# Mutating a nanobody against a BrnT family toxin

The target is a BrnT family toxin from Actinomycetes: MDETYRFDDESYRHLGAAGVGWQSALDVLHARPRLRQHLGGVLRVAAADRDGRWLTVALVEEGDDGYLVVSARDLSDAERATVRRLIGEGGSA

Starting nanobody, numbered sequentially along the chain: QLQLVESGGGLVQAGGSMRLSCAASRNLLLYIVGWHRQAPGKQRELVAKIVRSIINYADSVKGRFTISRDNTKNTVYLQMNSLKVEDTAVYYCAALDLLDLDEYWGQGTQVTVSS

Predicted complex (target, then binder):
């Protein structure tokens, strides 16, 4: 747990508009295994939440190891298949 | 598909001020938006970027340039003060989609600072 994740009022609003709760976003951010993509000050994390919903969470750098949660969305069927293959086959709880 | 249109460039004397605008075809709430510039014979460089309340500037423009956003107009601005001849460049607006990582660029606007 080397990274810190921050939520602000806009985080909650954008997540709400996407139909994603903050707990689902946290589940994805803490999931192991997960797919992590870090590029140009953006961090994206893809995994399933506790209910088996496959999401990507977008974050932006805020300091050394801090990230601000911006939003999330459901993975497409193609994205879900790709992420599941890359992080291992399903069956983990 | 996001379209970006820059405006506001032109000729200005050193020490003067100018404001660039980047009008977007949709809201920019889930994008990193940045201003880049390219002087003749040089590589394109980031000048300023904004995402949410997080703002970053190149060292060469800190204290002189200000990036801002008007979400009701889907527009990002670059206020440039105390302009120097070395600020002469084509200025580009760019946006990075945070969820898909797609990158979009405007066509650029020329800024010429005369001594």

Nothing here is measured in a binding experiment; structures and outcomes alike are computed predictions.

## Leu99Val

Does the Leu99Val variant, altered in CDR3, bind the target more tightly than the starting design?

No, it is predicted to bind far less tightly. The binder's Leu99 rests against target Ala58, Ala72 and Arg73, and its backbone hydrogen-bonds to Arg44 and Arg73. Valine yields no reliable bound structure, perhaps because it is too short or branches too near the backbone.

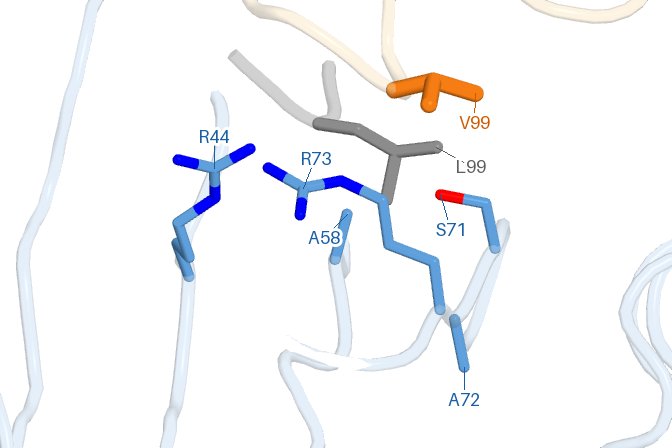
Leu99Val near target Arg44, Ala58 and Arg73, with the old side chain gray, the new one orange and target residues blue. Each close-up shows one of several predicted models, with close polar atoms joined by dashes; some don't hold up in repeat predictions, and the text doesn't count them.

## Leu99Pro

Is Leu99Pro, at the same position, deleterious to binding?

Yes, severely so in the prediction, and the binder cannot be placed with confidence. Proline restricts the backbone and has no amide hydrogen, so it may disrupt the hydrogen bonding to target Arg44 and Arg73.

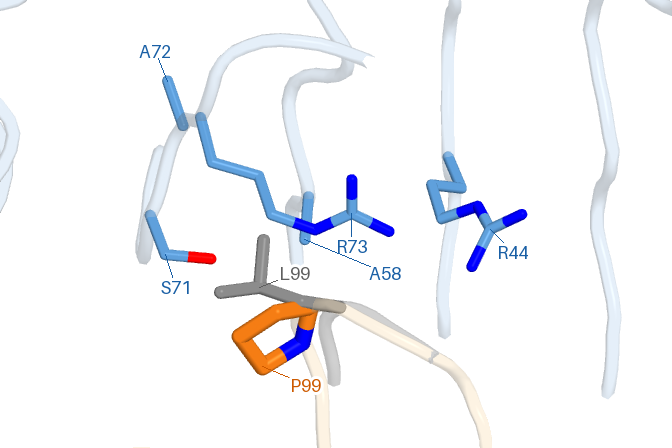
Leu99Pro with target Arg44, Ala72 and Arg73.

## Leu101Gln

True or false: Leu101Gln, in CDR3, makes the nanobody a weaker binder.

False; predicted binding barely shifts, and the mutation is not kept. Leucine touches target Val42 and Arg44, whereas glutamine touches only Arg44. The binder's Leu99 also loses its backbone hydrogen bond to that arginine. Even so, position 101 appears to tolerate a polar side chain.

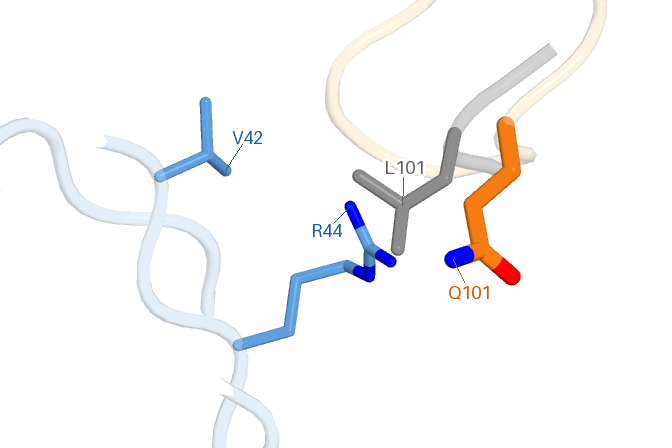
Leu101Gln beside target Val42 and Arg44.

## Leu30Thr

The claim is that Leu30Thr, in CDR1, gives a better binder than the current lead. Agree or disagree?

Disagree; it is predicted to bind worse. Leucine lies against target His14 and Ser71, while threonine meets His14 and Val70. The smaller, more polar side chain probably covers this patch less well.

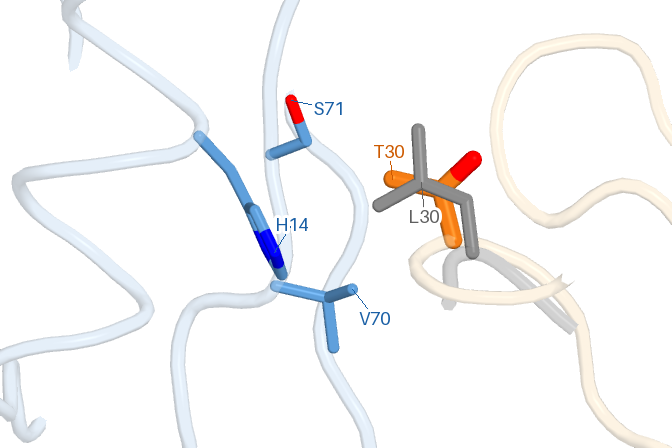
Leu30Thr with target His14, Val70 and Ser71.

## Ile32Val

Does Ile32Val, also in CDR1, make this nanobody a better binder?

Yes, in the model it does, and the variant becomes the current lead. Isoleucine presses against target Val42 and Val60, whereas valine, one carbon smaller, only grazes Val42. Reduced contact does not itself explain the gain, though the trim may relieve crowding.

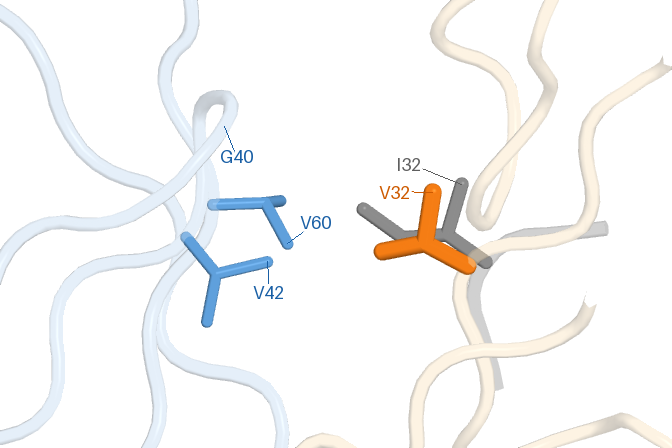
Ile32Val near target Gly40, Val42 and Val60.

## Arg52Trp

What verdict would you give Arg52Trp, in CDR2, for binding the target?

Unfavourable; computed binding falls sharply. The binder's Arg52 forms a salt bridge with target Asp8 and lies along Glu10 and Leu68. Tryptophan gives no trustworthy complex, plausibly because a bulky, neutral ring cannot pair with this acidic patch.

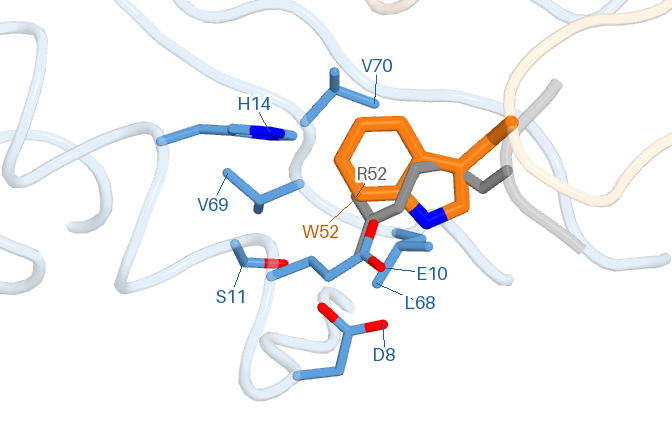
Arg52Trp with target Asp8, Glu10 and Leu68.

## Leu98Phe

Does the CDR3 variant Leu98Phe bind more tightly than the current lead does?

No, it is expected to bind much less tightly. Leucine sits among target Val42, Val60 and Val70. Phenylalanine keeps those neighbours and adds Ala58, so the contacts alone do not account for the loss. Its rigid ring may be too large for this hydrophobic site.

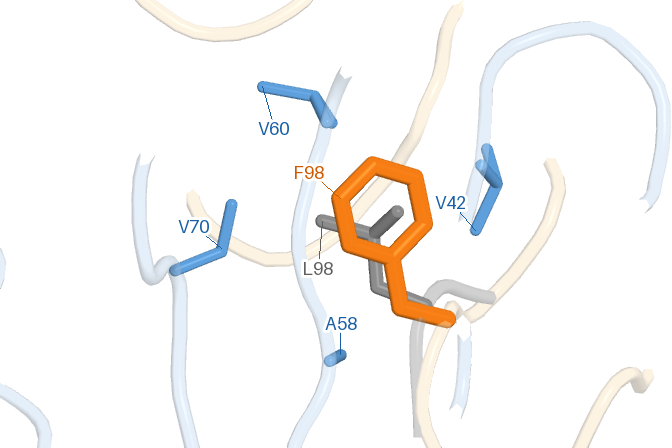
Leu98Phe among target Val42, Ala58, Val60 and Val70.

## Leu99Tyr

Is Leu99Tyr, in CDR3, deleterious to binding?

Yes, it is predicted to be highly deleterious. In the current lead, Leu99 fits against target Ser71, Ala72 and Arg73, with backbone hydrogen bonds to Arg44 and Arg73. No dependable binding arrangement emerges with tyrosine, suggesting there is little room for its ring.

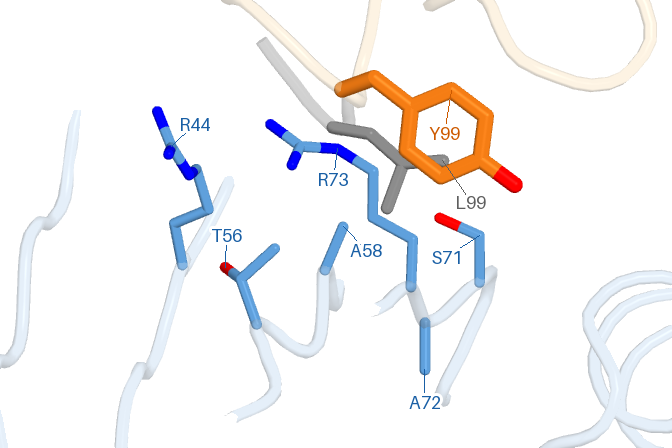
Leu99Tyr near target Arg44, Ser71, Ala72 and Arg73.

## Arg52Lys

True or false: Arg52Lys, in CDR2, weakens binding.

True; modelled binding becomes far weaker. Lysine retains the salt bridge to target Asp8 and the contact with Leu68, and it trades packing against Glu10 for a salt bridge. A close approach of like charges, binder Asp100 and target Glu79, also disappears. These changes leave the result unexplained, but arginine's longer reach and flat guanidinium group may matter as well as its charge.

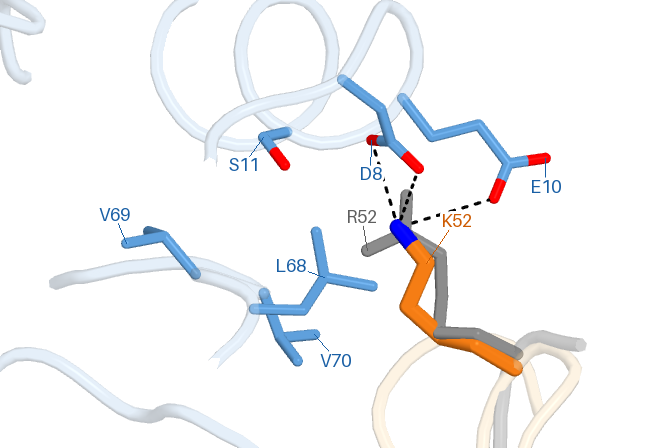
Arg52Lys beside target Asp8, Glu10 and Leu68.

## Leu29Asp

Suppose the claim is that Leu29Asp, in CDR1, binds better than the current lead. Agree or disagree?

Agree; it is predicted to bind better, and Asp29 is carried forward with Val32. Leucine only brushes target His14, while aspartate settles against it. A polar side chain may suit the histidine better than a hydrophobic one that makes little contact.

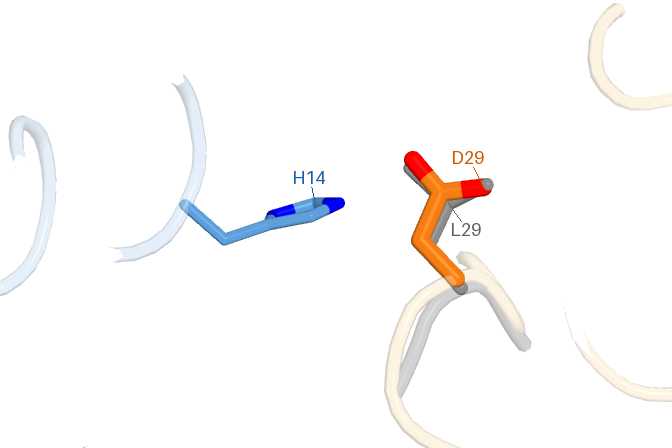
Leu29Asp next to target His14.

## Leu99Asp

Does Leu99Asp, in CDR3, make a better binder?

No, the model makes it a worse one. Aspartate keeps the backbone hydrogen bond to target Arg44 but loses the one to Arg73, along with leucine's packing against Ser71, Ala72 and Arg73. New contacts from binder Leu101 to target Leu39 and Val42 do not compensate. Even near arginines, this position seems to need hydrophobic fit more than negative charge.

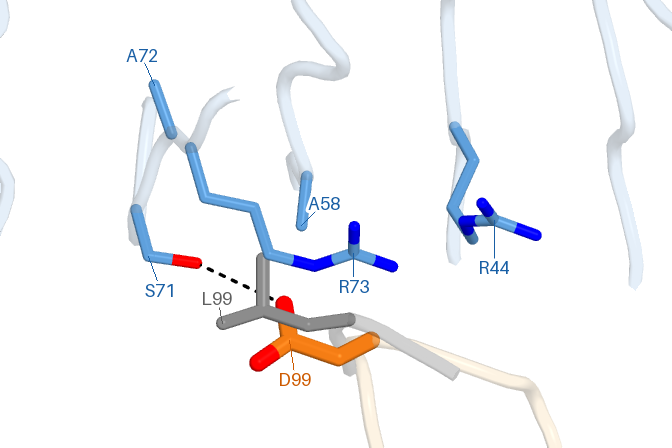
Leu99Asp with target Arg44, Ser71, Ala72 and Arg73.

## Leu30Ser

What verdict does Leu30Ser, in CDR1, earn for binding?

Unfavourable; predicted binding drops steeply. Leucine leans on target His14, but serine only skims His14 and Val70. The drop comes despite additions elsewhere: binder Arg52 and Leu99 reach target Val70 and Ala58, respectively, and the backbone of binder Leu98 hydrogen-bonds to target Arg44. Together with the threonine step, this suggests that position 30 needs nonpolar bulk.

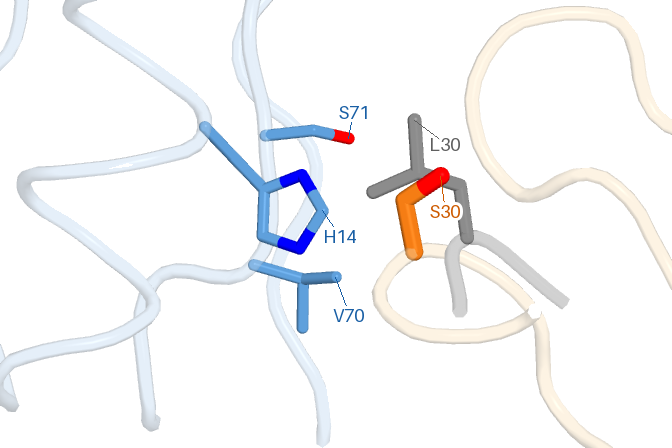
Leu30Ser near target His14, Val70 and Ser71.

## Leu101Glu

Does the CDR3 variant Leu101Glu hold the target more tightly than the current lead does?

No, about as tightly in the prediction, so leucine stays. Glutamate replaces packing against target Arg44 with a salt bridge, while binder Leu99 loses its backbone hydrogen bond to the same arginine. The gain and loss may cancel.

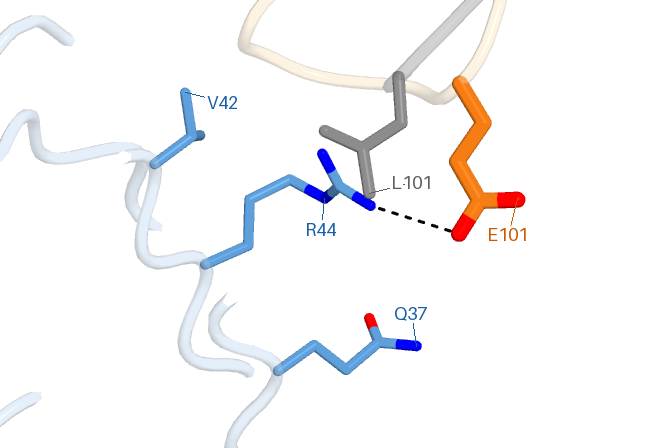
Leu101Glu with target Gln37, Val42 and Arg44.

## Arg52Leu

Is Arg52Leu, in CDR2, deleterious to binding?

Yes, and the computed loss is large. Leucine keeps contact with target Leu68 and reaches Val70, but arginine's salt bridges to Asp8 and Glu10 are gone. Hydrophobic contact appears a poor substitute, even with a new hydrogen bond from binder Asp29 to target His14.

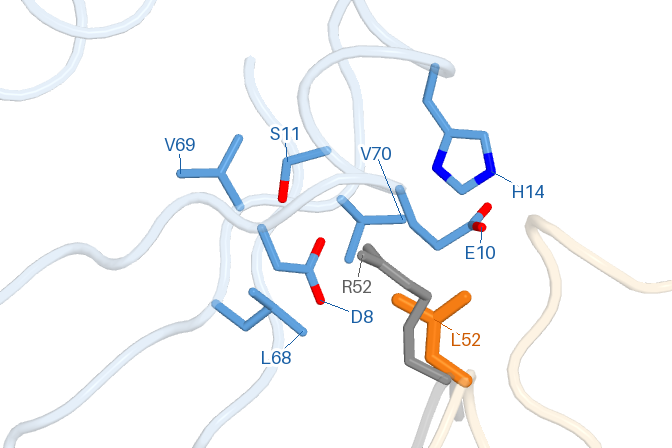
Arg52Leu among target Asp8, Glu10, Leu68 and Val70.

## Leu96Met

True or false: Leu96Met, in CDR3, makes a weaker binder.

False; modelled binding hardly moves, and the current lead stands. Methionine makes fuller contact with target Val42, which leucine scarcely reaches. Both side chains are hydrophobic, and the extra contact apparently adds little.

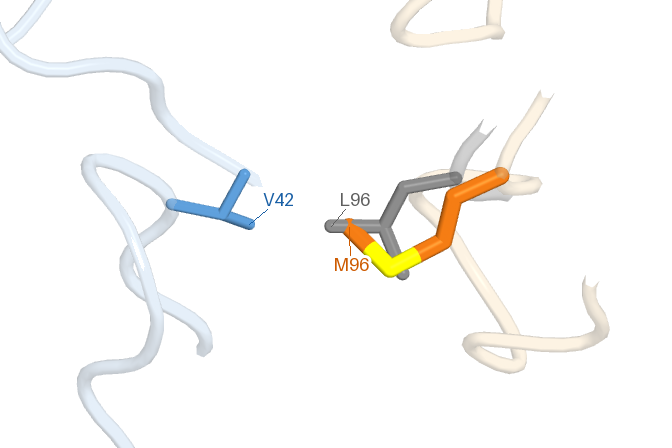
Leu96Met beside target Val42.

## Leu98Val

Consider the claim that Leu98Val, in CDR3, binds better than the current lead. Agree or disagree?

Agree; predicted binding improves, and the mutation joins the current lead. Valine keeps leucine's contacts with target Val42 and Val70 and exchanges Val60 for Ala58. Binder Leu96 now meets target Leu39, and binder Leu101 meets target Val42. A smaller residue may let the loop sit more snugly, which would also fit the phenylalanine result.

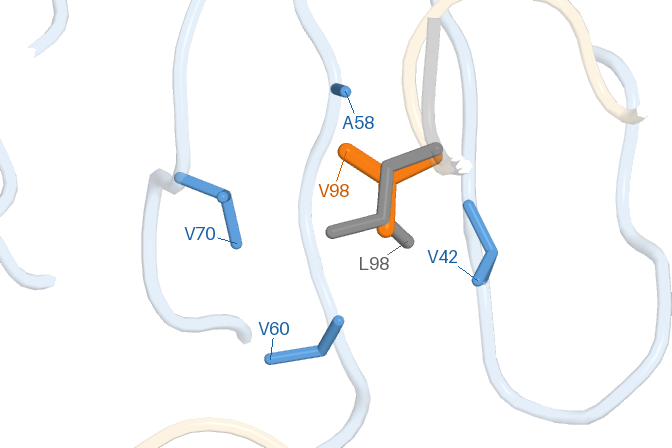
Leu98Val among target Val42, Ala58, Val60 and Val70.

## Arg52Tyr

Does Arg52Tyr, in CDR2, make this nanobody a better binder?

No, it is predicted to be a far worse one. Arginine supplies a salt bridge to target Asp8 and a hydrogen bond to the Val69 backbone. Tyrosine loses both, though it still touches Glu10 and Leu68, adds packing against His14 and Val70, and hydrogen-bonds to His14 and the Val70 backbone. Binder Asp29 also gains a hydrogen bond to target His14. These additions apparently cannot replace arginine's combination of charge and shape.

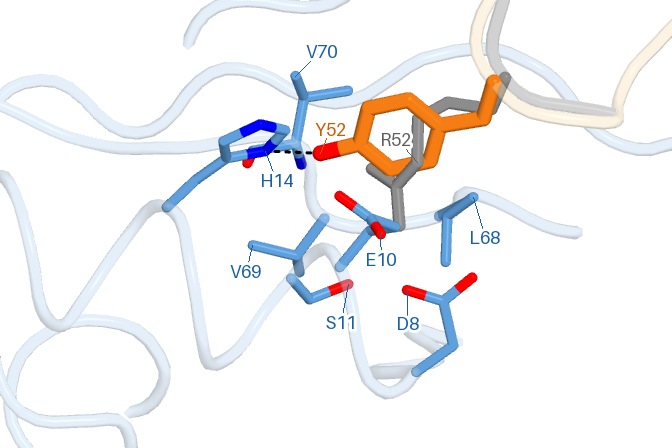
Arg52Tyr with target Asp8, Glu10, His14, Leu68 and Val70.

## Leu29Asp, Ile32Val and Leu98Val together

The best design carries these three mutations and is predicted to bind far better than the starting nanobody, with a confidently modelled interface.

Its sequence is: QLQLVESGGGLVQAGGSMRLSCAASRNLDLYVVGWHRQAPGKQRELVAKIVRSIINYADSVKGRFTISRDNTKNTVYLQMNSLKVEDTAVYYCAALDVLDLDEYWGQGTQVTVSS

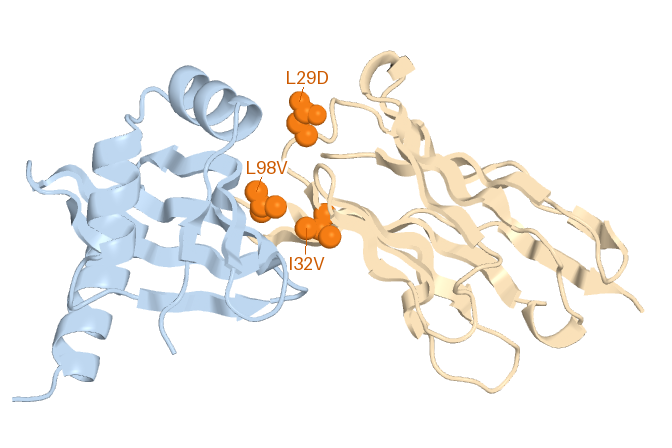
The whole final complex, with the target pale blue, the binder pale orange and the side chains changed from the start as orange spheres.

Against this target, the predictions favor arginine at binder position 52, facing target Asp8 and Glu10, and leucine at 99, where the backbone bonds to target Arg44 and Arg73. They argue against every replacement tried at either position, even lysine at 52 and valine at 99. They also prefer leucine to small polar residues at position 30, against target His14.

Near the target's hydrophobic patch around Val42, the predictions favor compact valines at binder positions 32 and 98, and disfavor phenylalanine at 98. At position 29 they prefer aspartate, which in the final model touches target His14 and forms a salt bridge with Arg13, despite lying near the like-charged Glu10.

There is more latitude at binder position 101, which accepts glutamine or glutamate, and at 96, which accepts methionine. Binder Val51, Ile54 and Asp100 also contact the target, the last through a salt bridge to Arg73, but no step tests their importance. Overall, the predictions favor side chains of suitable size, shape and charge over those that merely add contacts.